The target is a DUF6228 family protein from Streptomyces.

Target sequence: MDEEIRVEVSRTLSLRDPVRPYPEDPTLDVTVLVDDGSLRVEKHLTTWDGDGLGAFLAARAEEFRGWDGPRAWRSLEGDLRLSAVHTGRSVRLAWELWGDLLGDTWQLTYVTEHAPGEDMRGLAADVDAFLRSC

Starting minibinder: SRSIKEELKEILEKLKEYLEEHGSSSREVKEAERIIKLLEKAIEENDDDEDYVKKVLEYAKEVLERFQ

Backbone model:
């Protein structure tokens, strides 16, 4: 059925499968899927109530006019990191996935681009709803 | 009142003791193993992101409480 909860960040990158493994606990597991037909990575993450990802994106949406340099965010265990750069015409999000918390195995950087105003606001809202769904 | 670094080291030691008693196959044990790595990295790198380090400490305390 179409009860699956997820966010299509782009055609090829999505957040999905939110799970709270413990009742009364801020631990929230999520999955990042990157699938563009030639590359498929499914990274399972543990977060602390989503680690403020929704708020991070909402702050970038508020800054639609631009900002200097990158704005950074990282998940609880550091195996997902996000770098947001305003290019003047778009917001470029670099999604960094790490195979190991010590950084000794593999790393993938995958880029998505979004219009600074309404597109970023929609993304922030969708991510916030996703993180609150469970 | 103890410093946050001293508190991190204390929690780390308790988690290691717990793992020695309980083996390695449950979700809780695997989660404790990941937290130990996270704590060790934060201590070794002297991470200056105080909000992040405090969040890691809260997470570690919650995991330790689940074992009690």
């Amino acid at each position: 059925m179409d009860e699956e909860i997820r966010v299509e960040v782009s055609r090829t990158l999505s957040l999905r499968d939110p799970v709270r493994p413990y009742p009364e606990d801020p631990t929230l597991d999520v999955t990042v899927l990157v699938d563009d037909g030639s590359l498929r990575v499914e990274k399972h993450l543990t977060t602390w109530d989503g680690d403020g990802l929704g708020a991070f994106l909402a702050a970038r949406a508020e800054e639609f006019r631009g900002w200097d340099g990158p704005r950074a965010w990282r998940s609880l265990e550091g195996d997902l990191r996000l770098s947001a750069v305003h290019t003047g015409r778009s917001v470029r999000l670099a999604w960094e996935l790490w195979g190991d918390l010590l950084g000794d195995t593999w790393q993938l950087t995958y880029v998505t681009e979004h219009a600074p105003g309404e597109d970023m606001r929609g993304l922030a809202a969708d991510v916030d709803a996703f993180l609150r769904s469970c | 009142s103890r410093s946050i670094k001293e508190e991190l080291k204390e929690i780390l030691e308790k988690l290691k003791e717990y793992l020695e008693e309980h083996g390695s196959s449950s979700r809780e044990v695997k989660e404790a193993e990941r937290i130990i790595k996270l704590l060790e990295k934060a201590i070794e790198e002297n991470d200056d992101d105080e909000d992040y380090v405090k969040k890691v400490l809260e997470y570690a305390k919650e995991v330790l409480e689940r074992f009690q």

All structures and outcomes here are computed predictions, untested in the lab.

What happens when the binder swaps R to W at position 27, D to W at 47, Y to F at 52 and V to I at 56? Its R27 (helix 2) contacts target P21, Y22 and D29, and its loop residue D47 pairs with R74. In helix 3, Y52 lies against R74 and L76, hydrogen bonding to L76's backbone, while V56 grazes L76.

Result: The mutant ranks far worse, with no reliable docking. Losing salt bridges and the tyrosine hydroxyl could both contribute.

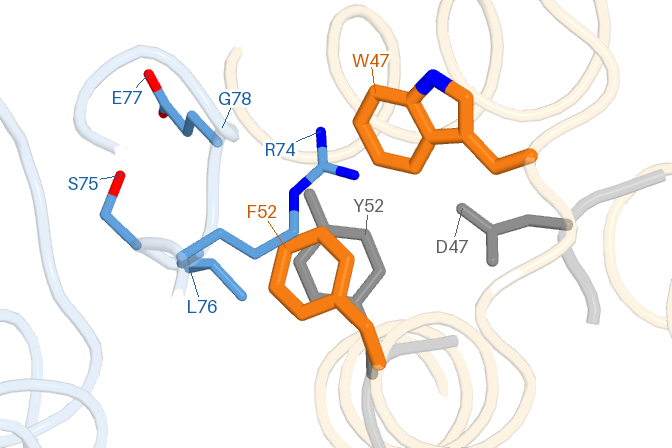
Y52F and D47W near target R74 to G78, with old side chains gray, new ones orange and target residues blue. Each close-up shows one of several predicted models, with close polar atoms joined by dashes; some don't hold up in repeat predictions, and the text doesn't count them.

How about D to T at position 47 and Y to A at 52, both facing target R74?

Result: Predicted binding is much weaker, and the pose uncertain. Removing a charge and a ring probably leaves R74 and L76 poorly partnered.

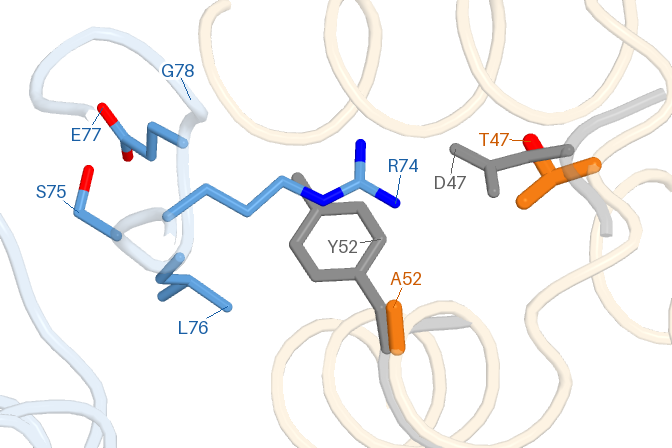
Y52A and D47T overlaid on the baseline pose, near target R74 to G78.

What about Y to L at position 52 and V to M at 56, both beside target L76?

Result: The predicted effect is negative, again without a dependable pose. Leucine cannot make tyrosine's hydrogen bond, though methionine may share the blame.

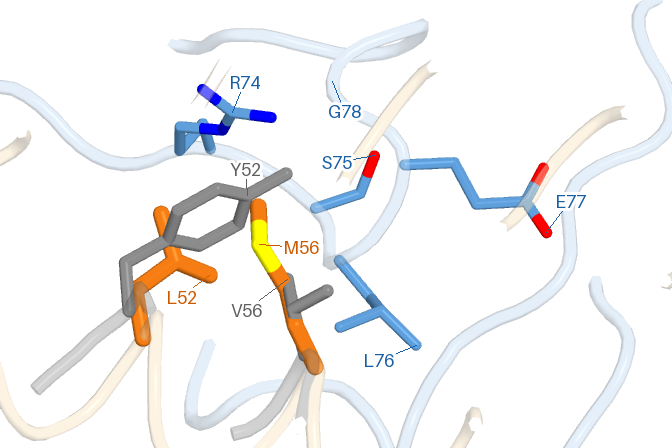
Y52L and V56M near target R74 to G78.

How does helix 3 take E to A at position 58 and E to V at 62? Both glutamates meet target W48, E58 only faintly, and E62 sits near negatively charged D25.

Result: This mutant comes out ahead in the prediction and becomes the baseline. Both new residues rest against W48, and V62 also against D25. The pair likely relieves repulsion and gives the tryptophan nonpolar neighbors.

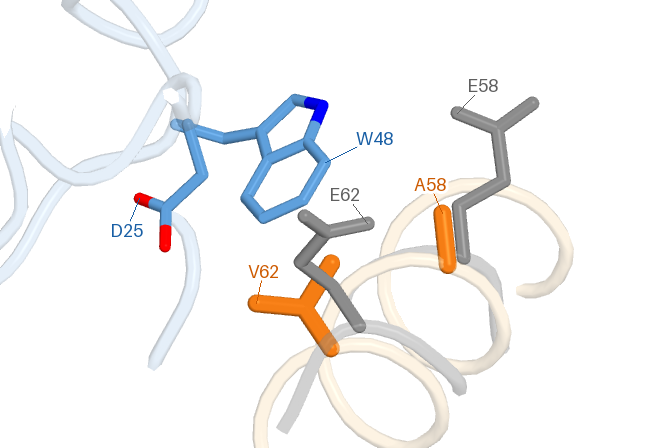
E62V and E58A beside target D25 and W48.

What do G to P at position 23 and R to K at 34 do? G23 sits in a loop without lasting target contact, while R34 (helix 2) pairs with target E77.

Result: The ranking is essentially unchanged, so the baseline stays. K34 keeps the salt bridge and reaches L101, apparently an adequate substitute here.

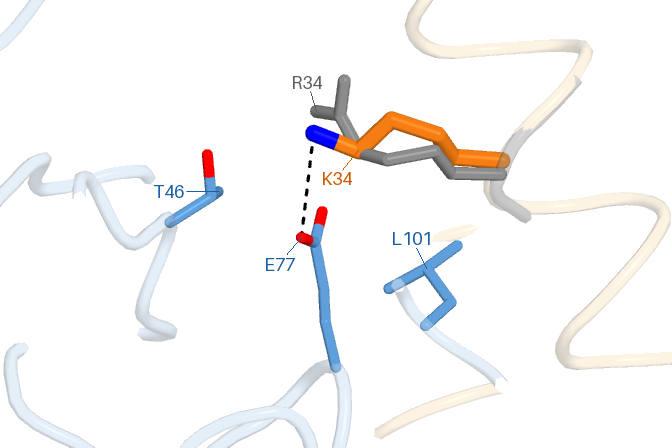
R34K near target T46, E77 and L101.

What follows from R to D at position 34, V to Y at 56, A to S at 58 and R to E at 66? The first three adjoin target E77, L76 and W48, respectively. R66 (helix 3) leans on Y22, pairs with D25 and hydrogen bonds to T27.

Result: The swaps are predicted to be very damaging, leaving no convincing pose. Placing acids opposite E77 and D25 is a plausible cause.

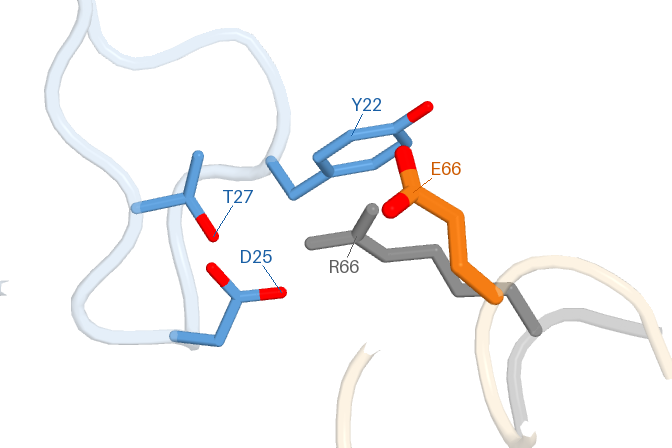
R66E overlaid on the baseline pose, near target Y22, D25 and T27.

How do R to Y at position 27 and R to A at 34 fare? These arginines form salt bridges with target D29 and E77, respectively.

Result: The pair is predicted to be tolerated, without displacing the baseline. Y27 only brushes Y22, and A34 hardly reaches E77 or L101, so neither bridge seems essential in this design.

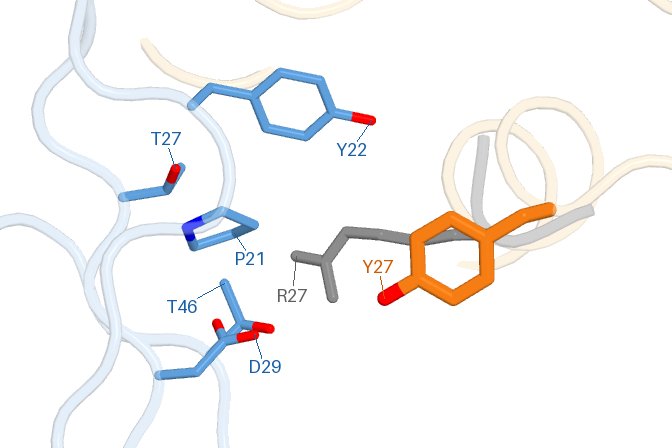
R27Y near target P21, Y22, T27, D29 and T46.

What about E to N at position 31, K to L at 55, A to I at 58 and V to F at 62? E31 (helix 2) skims target Y22 and T27. The others line W48, with K55 also touching L76 and pairing with D51.

Result: Predicted binding is weaker, and the placement unreliable. Crowding around W48 or losing the D51 bridge could be responsible.

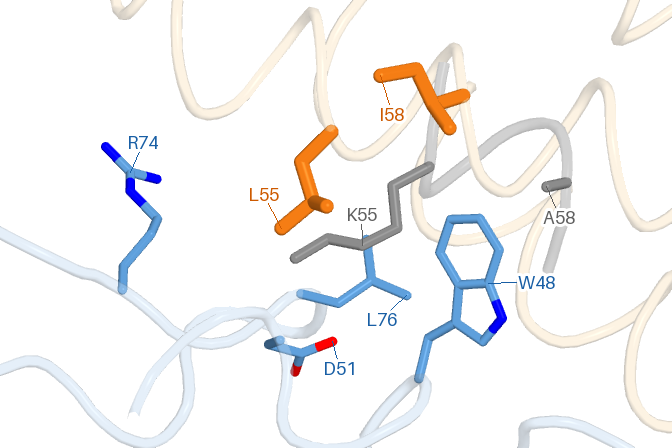
K55L and A58I near target W48, D51, R74 and L76.

What comes of Y to F at position 18, E to K at 33, K to V at 37 and L to I at 57? They span all three helices, and only K37 makes even slight lasting contact, with target L102.

Result: The predicted effect is positive, giving a new baseline. K33 settles against L102, V37 grazes L101 and L102, and the binder's R34 switches from E77 to D100. Better fit to this target loop may explain the gain, though F18 and I57 could help the binder's fold.

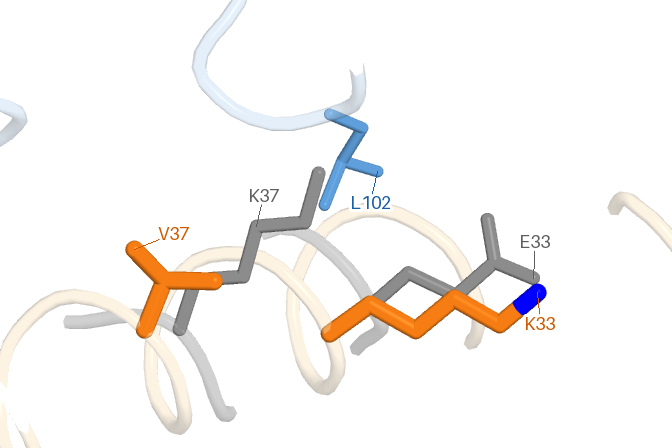
K37V and E33K beside target L102.

And E to F at position 28 with K to R at 55? E28 (helix 2) hydrogen bonds to target Y22, while K55 meets W48, L76 and D51.

Result: The mutant ranks worse. R55 keeps W48 and the D51 bridge but loses L76, and F28 finds no stable partner. Either loss might matter.

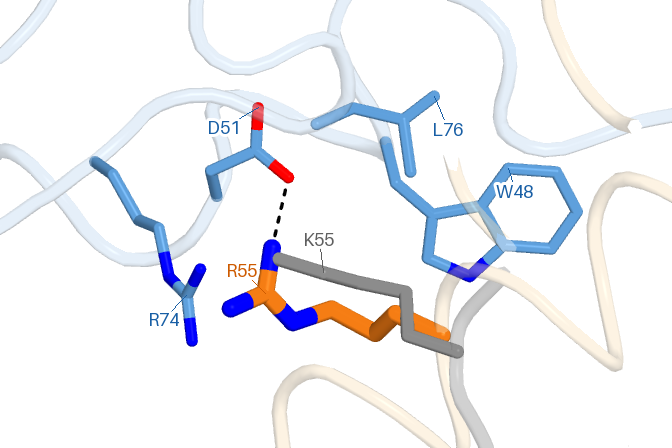
K55R near target W48, D51, R74 and L76.

How does the binder handle E to Y at position 28, Y to W at 52, Y to T at 59 and R to H at 66? E28 bonds to target Y22, Y52 to L76's backbone and R66 to D25. Y59 (helix 3) covers W48 and L76 and hydrogen bonds to E77.

Result: It comes out far behind in the prediction, and the pose moves. Y28 meets D25 and W52 still bonds to the target backbone, but T59 loses E77 and H66 disengages. Those lost polar contacts are plausible culprits.

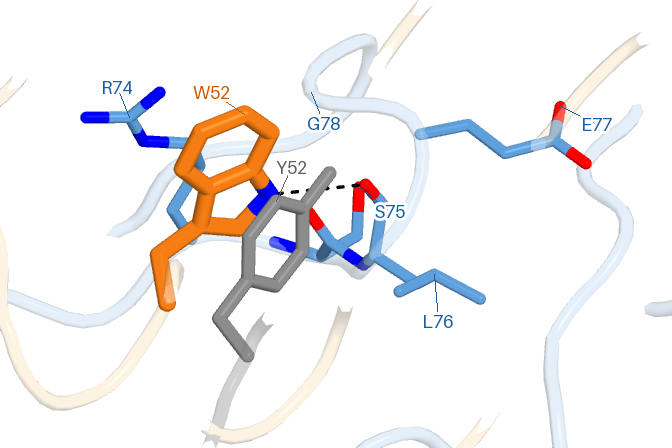
Y52W near target R74 to G78.

What if R goes to V at position 34 and Y to K at 59? R34 currently contacts target D100, L101 and L102, and Y59 contacts W48, L76 and E77.

Result: Predicted binding is about the same, and the baseline holds. V34 touches E77 and L102. K59 retains W48 and L76 and hydrogen bonds to T27, so a long, polar-tipped chain can apparently replace tyrosine.

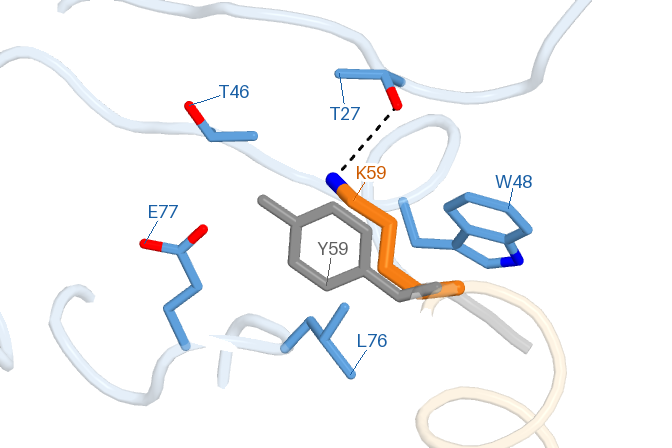
Y59K near target T27, T46, W48, L76 and E77.

What about K to Y at position 30 and E to Q at 40, both in helix 2? K30 just reaches target L102, and E40 has no regular partner.

Result: The swaps are predicted to be advantageous and enter the baseline. Y30 lies on L102 and hydrogen bonds to D100, a likely benefit, while Q40 stays clear of the target. The binder's R34 now bridges both E77 and D100, although its R27 lets go of P21, Y22 and D29.

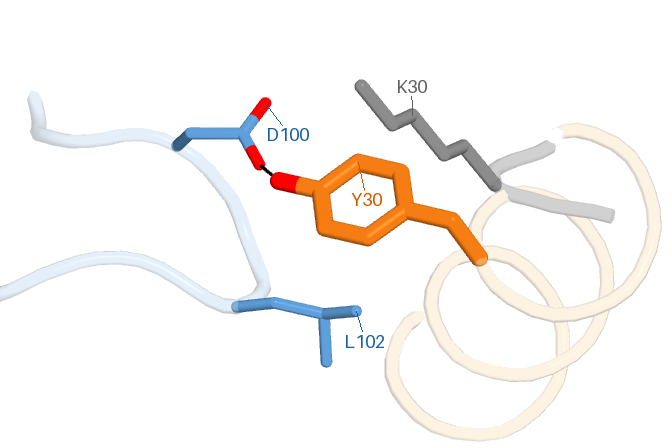
K30Y beside target D100 and L102.

How does this baseline take E to Q at position 7 and R to K at 34? E7 (helix 1) is off the interface, while R34 joins target E77 and D100 and rests on L101 and L102.

Result: The mutant ranks worse. K34 keeps everything but D100. Lysine was tolerated earlier, so arginine's broad charged tip may matter once it spans both acids, though Q7 could contribute.

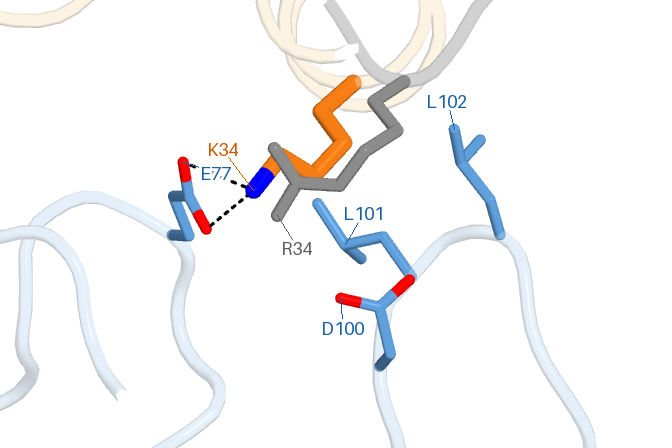
R34K near target E77, D100, L101 and L102.

What happens with R to Q at position 34 and R to L at 66? These arginines pair with target E77 and D100, and with D25, respectively.

Result: The predicted effect is strongly negative. Q34 retains only L102 and L66 only Y22, suggesting that nonpolar contact cannot replace the salt bridges.

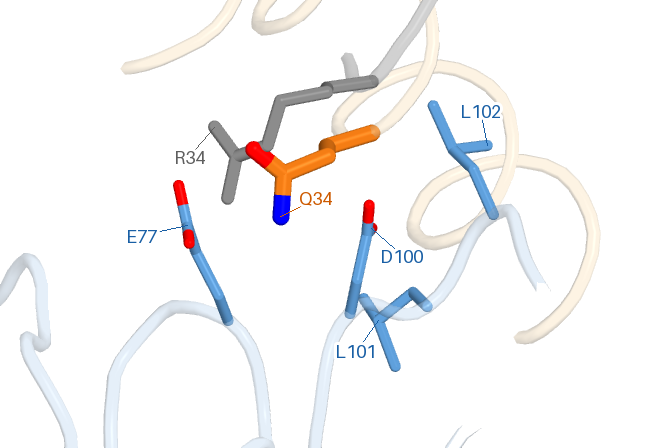
R34Q near target E77, D100, L101 and L102.

How about R to V at position 34 and K to M at 41? R34 spans target E77 and D100, and K41 (helix 2) brushes L101.

Result: Predicted binding is weaker. V34 touches E77 and L102 without salt bridges, M41 holds no contact, and the binder's Y59 loses some packing. Valine was tolerated before, so its cost may again reflect losing the double bridge.

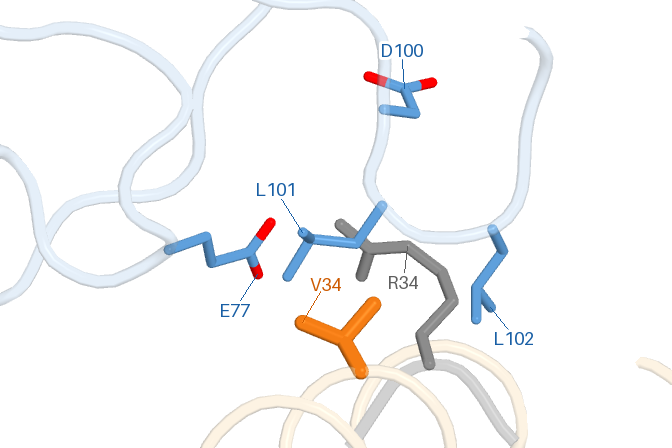
R34V near target E77, D100, L101 and L102.

The best design ranks far better than the start and has a confidently predicted interface. It carries Y18F, K30Y, E33K, K37V, E40Q, L57I, E58A and E62V.

Final sequence: SRSIKEELKEILEKLKEFLEEHGSSSREVYEAKRIIVLLQKAIEENDDDEDYVKKVIAYAKVVLERFQ

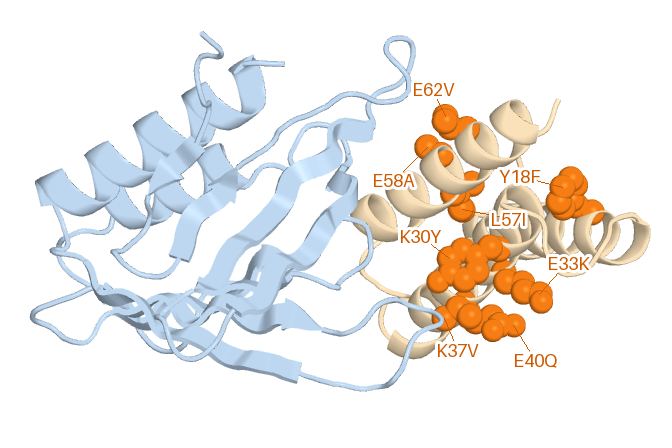
The final complex, target pale blue and binder pale orange, with side chains changed from the start as orange spheres.

The predictions favor a binder that meets this target's acids with positive charge and covers its exposed nonpolar side chains, although no swap was tried alone. On helix 2, that means arginine at 34 between target E77 and D100, tyrosine at 30 reaching D100 and L102, and K33 and V37 against the target's leucines. The binder's loop residue D49 pairs with target R74.

On helix 3, they favor tyrosine at 52 against target R74 and L76, lysine at 55 for D51, and arginine at 66 for D25. Position 59 suits a long, polar-tipped side chain over W48 and L76, while 58 and 62 suit small nonpolar ones beside W48. Avoid acids facing D25 or E77, extra bulk around W48, and replacing Y52 or R66, since every mutant altering either ranks worse.